# Refining a nanobody against a Bacillales adhesin

The target is an adhesin from Bacillales, and the sequence used here may represent just one domain of it.

Target sequence: MKITEVAENKLLEMIKENGAQGIRFYFAGQGCCGPQLGVSLDSPETTDKVLMINKIQVAMDERVQDMTEAVVIDFTEGGLVLSGLPEQNC

The binder is a nanobody (VHH) of 123 residues.

Starting sequence: QVQLQESGGGLVQAGGSLRLSCTTSGFSLRYFAGSWFRQAPGEEREFVGAISAYGGSTDYADSVKGRFTISRDNAKNTFYLQMNSLKTEDTAVYYCAASLFDDRRSPELVSYWGQGTQVTVSS

The two are predicted to dock like this:
Amino acid sequence: MKITEVAENKLLEMIKENGAQGIRFYFAGQGCCGPQLGVSLDSPETTDKVLMINKIQVAMDERVQDMTEAVVIDFTEGGLVLSGLPEQNC
Amino acid sequence: QVQLQESGGGLVQAGGSLRLSCTTSGFSLRYFAGSWFRQAPGEEREFVGAISAYGGSTDYADSVKGRFTISRDNAKNTFYLQMNSLKTEDTAVYYCAASLFDDRRSPELVSYWGQGTQVTVSS
């Protein structure tokens, strides 16, 4: 997983203003094409994989951690964007 | 404790208007994209419209363009959906959503969902 410098700066502002520890990739359910994930400011759960990516604490539910290996978090004019999720074929 | 609460739903005659509000608590809204989805009985959840976290860019489903307007008030931690020229086909439960990411048409990557508010449009 990579986080660009611009995205990191925005995440740090957001985390500080909301009193969060970092971001959490959570399991949002089983879709027809594989696991689905969401991303929140919630605290890590006991079984999460927790990493520091630059200055950002990133927690990952064990069911979705492999999906995030190639993820890149960037910032554009409209906000944060995420790319590099595995391609899903139904 | 993060919560999104929709309000302003109800019964309205076709051609009428409603304004939905989505008030957020437990986080600062200004970093989140906002979106509205709707679901009629027996149907899949459908995208209605979205507003970006930054720059105020909006996007709408073709079925509601020109009739619905999304706005936000970050100081009040609230998203709005102004619904005009309502049709019976607009009858559904309306859900607000907040997302860290600007991929707003899909229910994927949503951070937080509201509980939904019923909108019923009678003829």

Both chains are numbered sequentially, without an antibody numbering scheme. The site on the target combines a helix carrying E13, M14, E17 and N18 with two stretches of strand and loop, roughly P35 to D42 and I73 to L85. In the starting design, the nanobody's CDR1 loop lies against the helix, CDR2 sits by target G78, and CDR3 runs along both stretches.

Every structure and outcome here comes from computer prediction, with nothing measured in the lab. Each round makes one or two substitutions in the baseline, the best design so far, and is compared with it.

## Round 1: E108Q

With E108Q in CDR3, predicted affinity rises. Glutamate only grazes target Q36, and glutamine only grazes target Q36 and L37, while binder S111 gains a backbone hydrogen bond to target Y26. Removing the charge may help the loop settle, though such faint contacts explain little. E108Q enters the baseline.

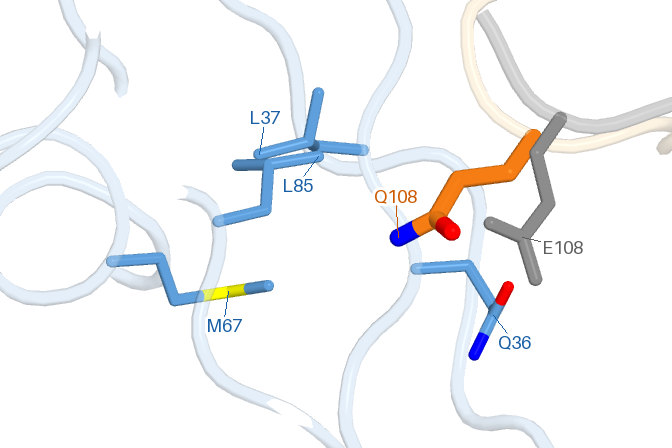
E108Q near target Q36, L37, M67 and L85, with the old side chain in gray, the new one in orange and target residues in blue. Each close-up shows one of several predicted models, with close polar atoms joined by dashes; the description keeps to bonds found in a majority of the models.

## Round 2: L109G

The neighboring substitution, L109G, is predicted to bind better and is kept. Leucine's packing against target L82 disappears, but the backbone hydrogen bond with target L37 survives, and binder V110 adds another with the backbone of target V39. Having no side chain, glycine probably lets the two backbones pair more closely, which can be worth more than a hydrophobic contact.

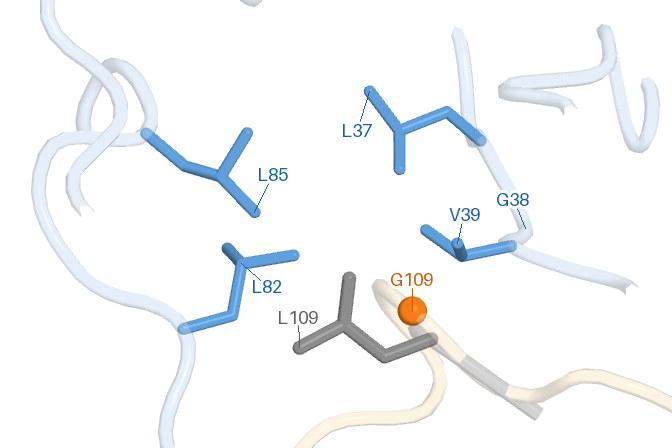
L109G beside target L37, G38, V39 and L82.

## Round 3: Y54F + S111T

Predicted affinity falls sharply when Y54F in CDR2 is combined with S111T in CDR3. In the baseline, binder Y54 rests against target K10, F75, G78 and G79, while binder S111 hydrogen bonds to target Y26 and the backbone of target V39. The variant cannot be placed reliably on the target, so its contacts are unknown, and this round cannot separate the two substitutions. Both are discarded.

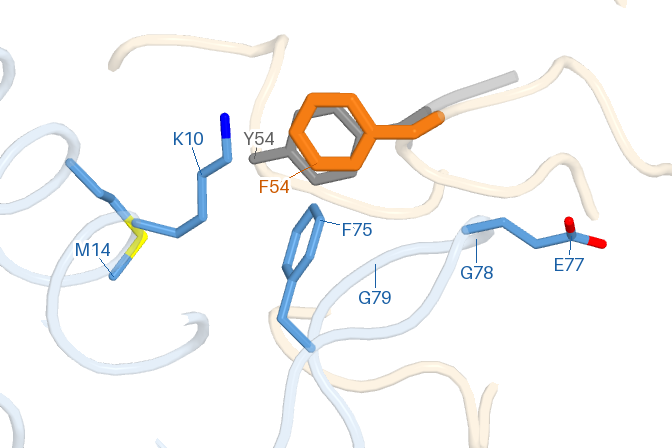
Y54F with target K10, F75, G78 and G79.

## Round 4: Q108N

Shortening a CDR3 side chain with Q108N gives a design that underperforms in silico. Both amides hydrogen bond to the backbone of target L37, but only glutamine also lies against target L85. Asparagine, one methylene shorter, seems to lack the reach to do both. Glutamine stays.

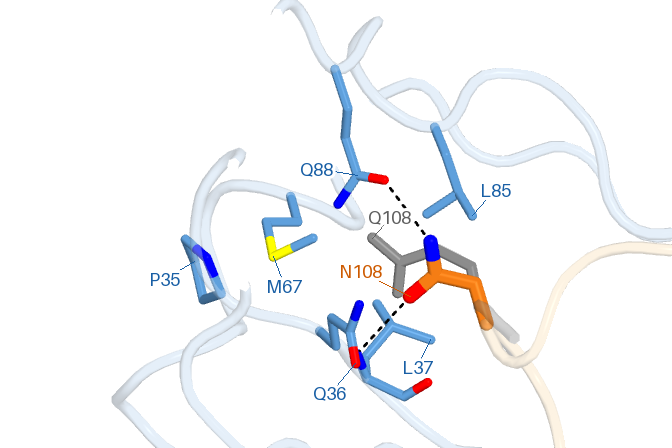
Q108N among target Q36, L37, L85 and Q88.

## Round 5: S28K + P107Q

S28K in CDR1 and P107Q in CDR3 together outperform the baseline in silico. Lysine gives up serine's hydrogen bond to target E17, keeps the backbone bond to target N18 and now also leans on that residue. Nearby, binder R30 gains a salt bridge with target E13. Binder position 107 stays at the fringe, brushing target L37 before and after.

The contact changes center on the helix, but neither substitution is tested alone, so the credit stays with the pair. Both are carried forward.

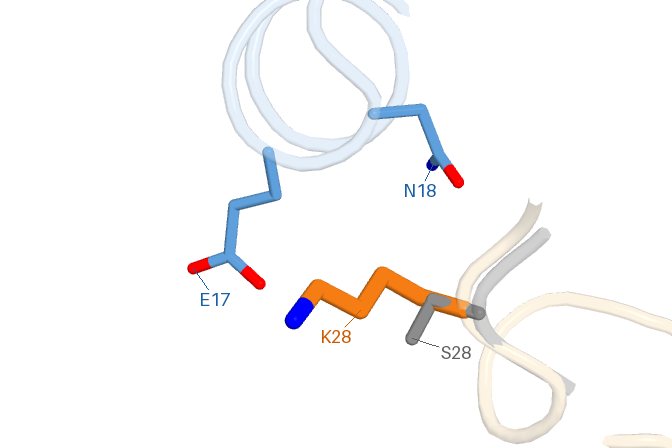
S28K next to target E17 and N18.

## Round 6: D102V + D103S

Predicted affinity rises with D102V + D103S, which removes two negative charges from CDR3. Valine keeps the backbone pairing with target L80 and extends the packing from target G78 to G79 and V81, a largely nonpolar patch that plausibly suits it better than aspartate. Binder position 103 makes no lasting contact in either form.

Elsewhere, binder R104 gains a hydrogen bond to the backbone of target L82, and binder Y31 loses one to target E17. The pair joins the baseline, with its separate contributions unresolved.

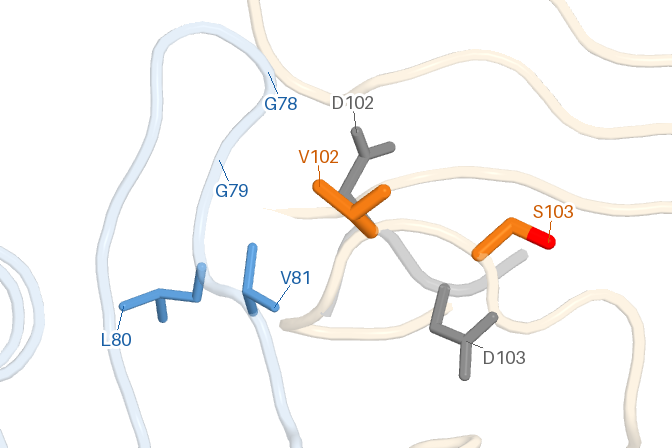
D102V + D103S alongside target G78, G79, L80 and V81.

## Round 7: Q108E

Restoring the original glutamate with Q108E leaves predicted affinity about level. Glutamate retains the hydrogen bond to the backbone of target L37 and the contact with target L85, but loses glutamine's interactions with target Q36 and Q88. Binder S111 picks up packing against target S40.

Glutamine's advantage in round 1 does not recur, which suggests that it depends on the surrounding loop, since altered. The baseline keeps Q108.

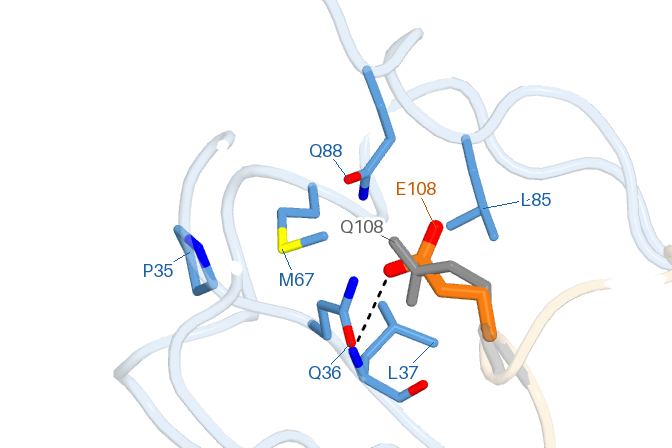
Q108E with target Q36, L37, L85 and Q88.

## Round 8: G109D

G109D in CDR3 is predicted to bind far worse. The backbone bond with target L37 persists, but aspartate adds no contact of its own, and neighboring binder Q108 loses its hold on target Q36 and L37. A charged side chain is probably hard to accommodate in this hydrophobic setting and may displace the loop. Glycine is retained.

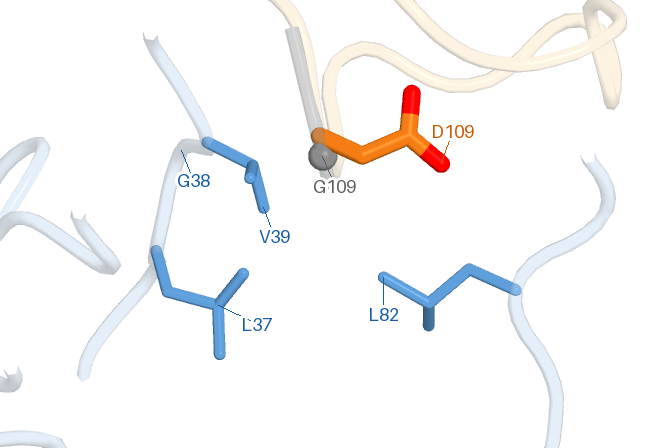
G109D near target L37, G38, V39 and L82.

## Round 9: Y112L

At the end of CDR3, Y112L underperforms in silico by a wide margin. Tyrosine lies against target S40 and hydrogen bonds to target D42 and the backbone of target L41. Leucine, shorter and without a hydroxyl, holds no stable contact. Binder F27 moves onto target N18 and L41, but binder K28 and F32 lose their packing on those same residues. The substitution is dropped.

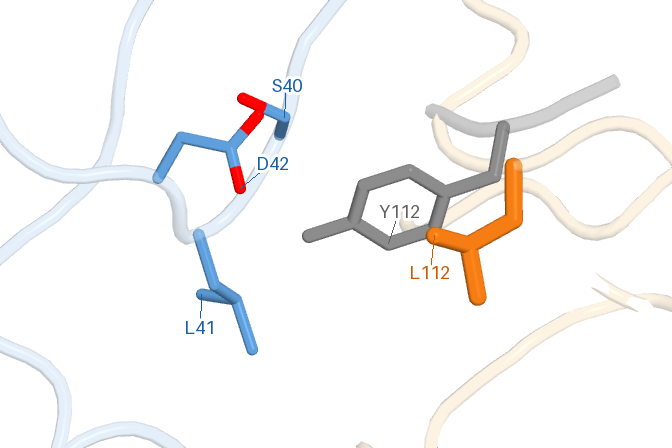
Y112L facing target S40, L41 and D42.

## Round 10: Y54I + S111D

Y54I in CDR2 plus S111D in CDR3 makes predicted affinity fall steeply. No dependable model of the complex emerges, so any explanation is tentative. Isoleucine removes the ring that meets target K10 and F75, and aspartate puts a charge where serine bonds to the backbone of target V39. Either or both could be responsible, and the baseline stands.

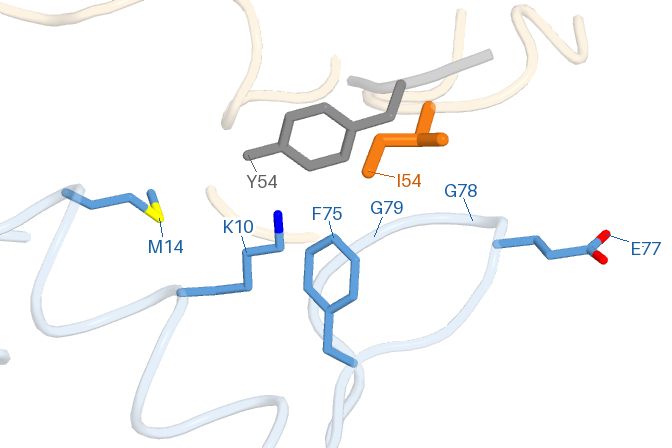
Y54I beside target K10, M14, F75 and G78.

## Round 11: F101W + S111L

The CDR3 pair F101W + S111L is predicted to bind much worse and is set aside. Binder F101 normally nestles among target V39, I73, L80, V81 and L82. Tryptophan may be too large for that hydrophobic patch, and leucine cannot supply serine's side-chain hydrogen bond. The variant's placement is too uncertain to check either idea.

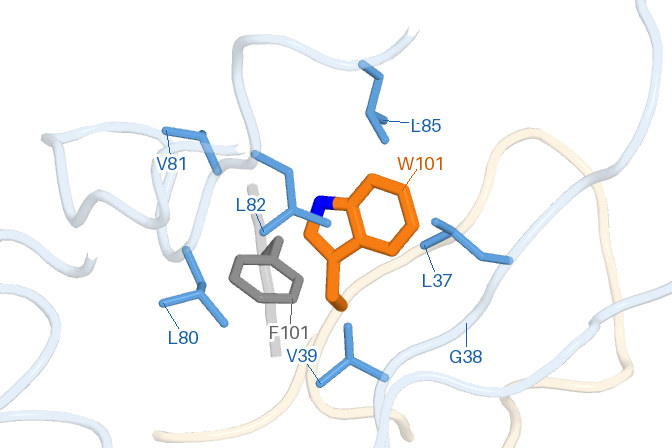
F101W among target V39, L80, V81 and L82.

## Round 12: A53V

A53V in CDR2 performs on a par with the baseline in silico. Alanine just skims target G78, and valine has no persistent partner. Binder Y31 and Y54 both slip away from target K10, and Y54 also leaves target F75, suggesting that these contacts can loosen at little cost. Alanine remains.

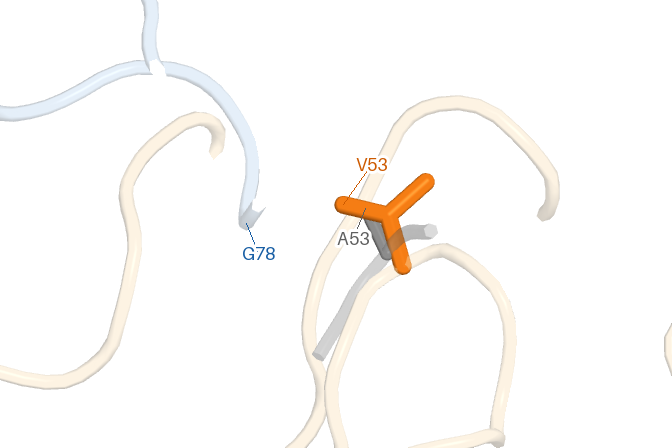
A53V next to target G78.

## Round 13: Y54F

On its own, Y54F is predicted to bind about as well as the baseline and is not adopted. Phenylalanine still covers target F75, G78 and G79, trades target K10 for M14, and forms a backbone hydrogen bond with target G78. The tyrosine hydroxyl therefore looks dispensable.

This points to S111T, alone or in combination, as the likely problem in round 3. Even threonine's extra methyl group may be too much at that position.

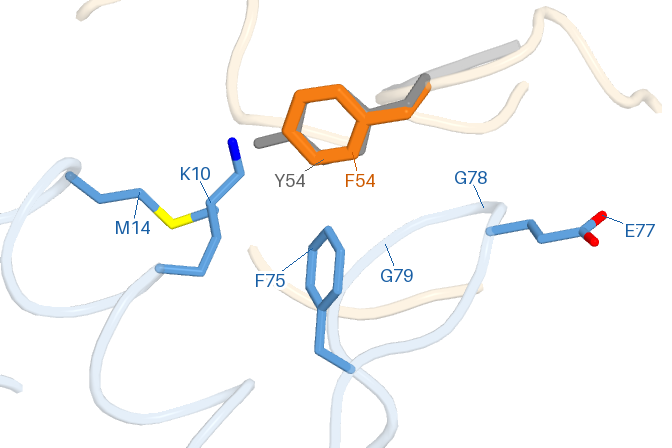
Y54F with target K10, M14, F75, G78 and G79.

## Round 14: F27Y + Y112R

Combining F27Y in CDR1 with Y112R in CDR3 brings a large fall in predicted affinity. Binder F27 scarcely reaches target N18, whereas the new tyrosine lies against target L41 and hydrogen bonds to its backbone and to target D42. Arginine forms a salt bridge with target D42 but abandons the contacts of binder Y112 with target S40 and L41. Similar bonds supplied from another loop apparently do not compensate, and neither substitution is kept.

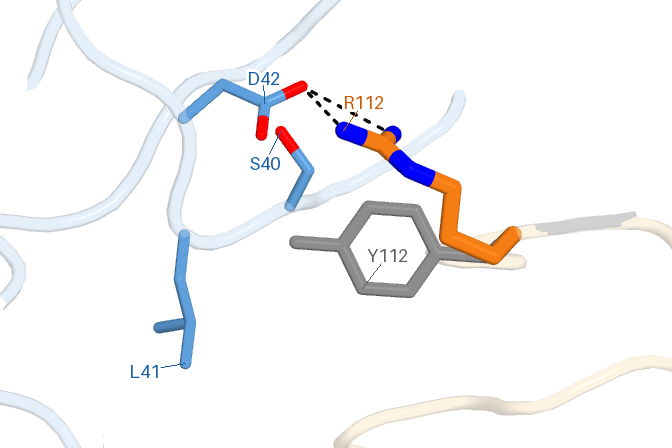
Y112R near target S40, L41 and D42.

## Round 15: Y54E + G109V

The design with Y54E in CDR2 and G109V in CDR3 underperforms in silico. Glutamate makes none of the aromatic ring's contacts. Valine touches target G38 and V39 but loses the backbone bond with target L37, and binder R104 and Q108 also lose hydrogen bonds to the target backbone. With both sites disturbed, the loss cannot be assigned to one. The baseline is unchanged.

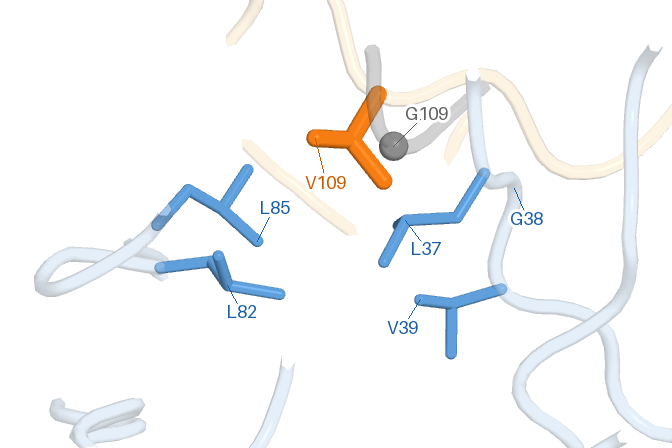
G109V alongside target L37, G38, V39 and L82.

## Round 16: G109W

With G109W in CDR3, the nanobody is predicted to bind far worse. Tryptophan preserves glycine's backbone bond and spreads across target F25, L37, G38, V39, L82 and L85, while binder R104 loses its bond to the backbone of target L82. The contacts, mostly gains, do not explain so large a drop. Fitting the bulky ring may strain the loop or the target, and glycine stays.

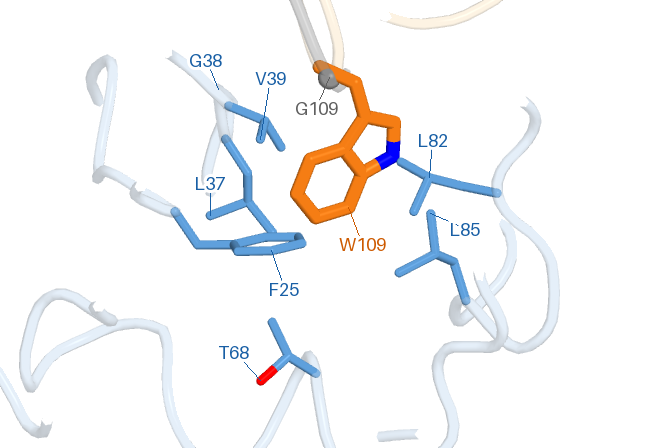
G109W among target F25, L37, V39, L82 and L85.

## Round 17: Y112R

Y112R alone heavily underperforms the baseline in silico and is rejected. A salt bridge with target D42 again replaces tyrosine's packing and hydrogen bonds, and binder K28 and Y31 lose some of their helix contacts. This substitution is thus enough to produce a loss like that of round 14. Taken with Y112L, it suggests that the site favors a ring with a polar tip over charge or hydrophobicity alone.

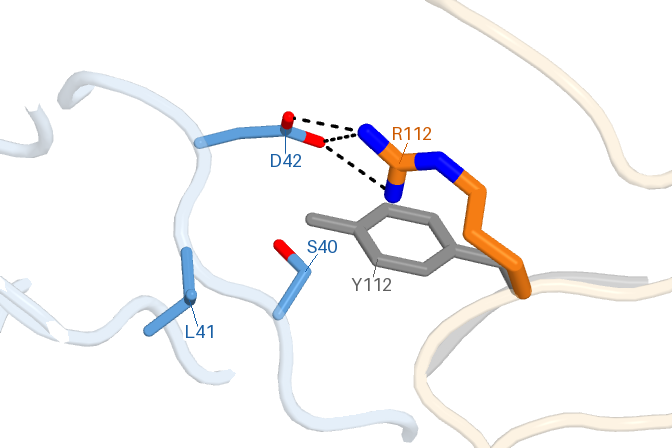
Y112R with target S40, L41 and D42.

## Round 18: Q108S + G109L

Predicted affinity falls with Q108S + G109L in CDR3. Serine only brushes target Q36 and L37, giving up glutamine's hydrogen bonds and packing. Leucine keeps the backbone bond with target L37 and regains its original contact with target L82, while binder R104 loses its bond to that residue. The result agrees with rounds 2 and 4, although the two effects cannot be separated. Neither is carried forward.

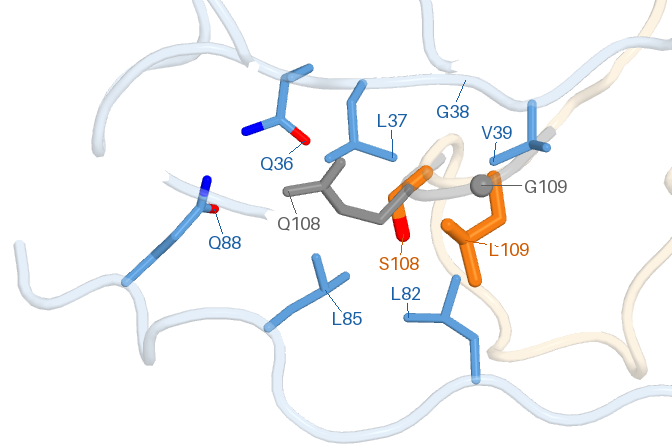
Q108S + G109L beside target Q36, L37, L82, L85 and Q88.

## Round 19: Y31R + Q108L

Y31R in CDR1 with Q108L in CDR3 is predicted to bind worse. Tyrosine lies along target K10, E13, M14 and E17, whereas arginine keeps the methionine contact and forms salt bridges with both glutamates. Leucine preserves glutamine's packing on target Q36, L85 and Q88 but cannot make its hydrogen bonds. The lost ring, the lost amide or both may outweigh the salt bridges, so the baseline is retained.

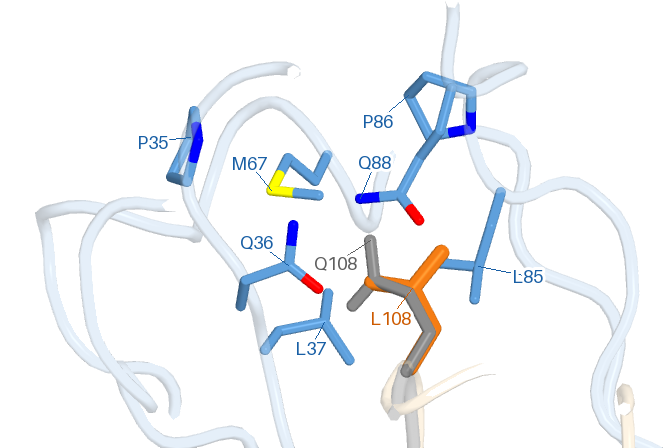
Q108L near target Q36, L37, L85 and Q88.

## The resulting design

The best design is the baseline set in round 6, carrying S28K + D102V + D103S + P107Q + E108Q + L109G. It is predicted to bind far better than the starting nanobody, and its interface is modelled with confidence.

Final sequence: QVQLQESGGGLVQAGGSLRLSCTTSGFKLRYFAGSWFRQAPGEEREFVGAISAYGGSTDYADSVKGRFTISRDNAKNTFYLQMNSLKTEDTAVYYCAASLFVSRRSQQGVSYWGQGTQVTVSS

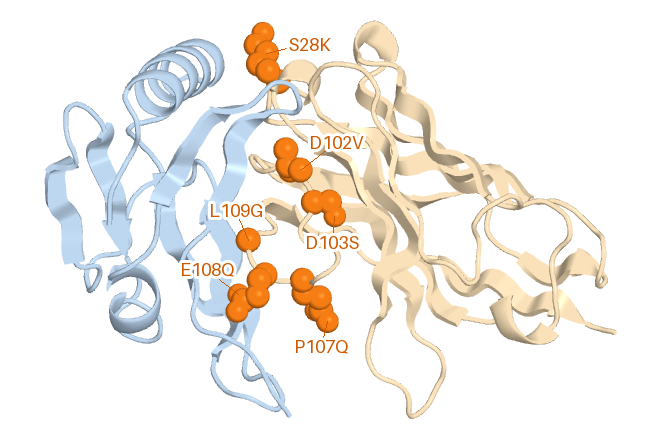
The whole final complex, with the target in pale blue, the binder in pale orange and side chains that differ from the start as orange spheres.

## What this target wants from a binder

The predictions favor a CDR3 that pairs closely with the target's strands, joining the backbones of binder V102, G109 and V110 to target L80, L37 and V39, respectively. Glycine is preferred at binder position 109, where every design with a side chain fares worse, even when it adds contacts. Binder Y112 supplies a ring and hydroxyl beside target S40 to D42 that neither leucine nor arginine replaces. The hydrophobic F101 and the small, polar S111 of the binder are also best preserved, though that evidence comes only from paired substitutions.

At binder position 108, the predictions favor a polar side chain long enough to reach both target L37 and L85, meaning glutamine or, in the final loop, glutamate. Binder V102 with S103, and K28 with Q107, are favored as pairs. Outside CDR3, binder Y31 covers the target helix, and binder position 54 accepts tyrosine or phenylalanine against target F75, with some freedom next door at 53.

The changes to avoid, on this computed evidence, are adding bulk or charge at binder positions 109 and 111, shortening 108, and trading the tyrosine at 112 for an aliphatic side chain or a salt bridge.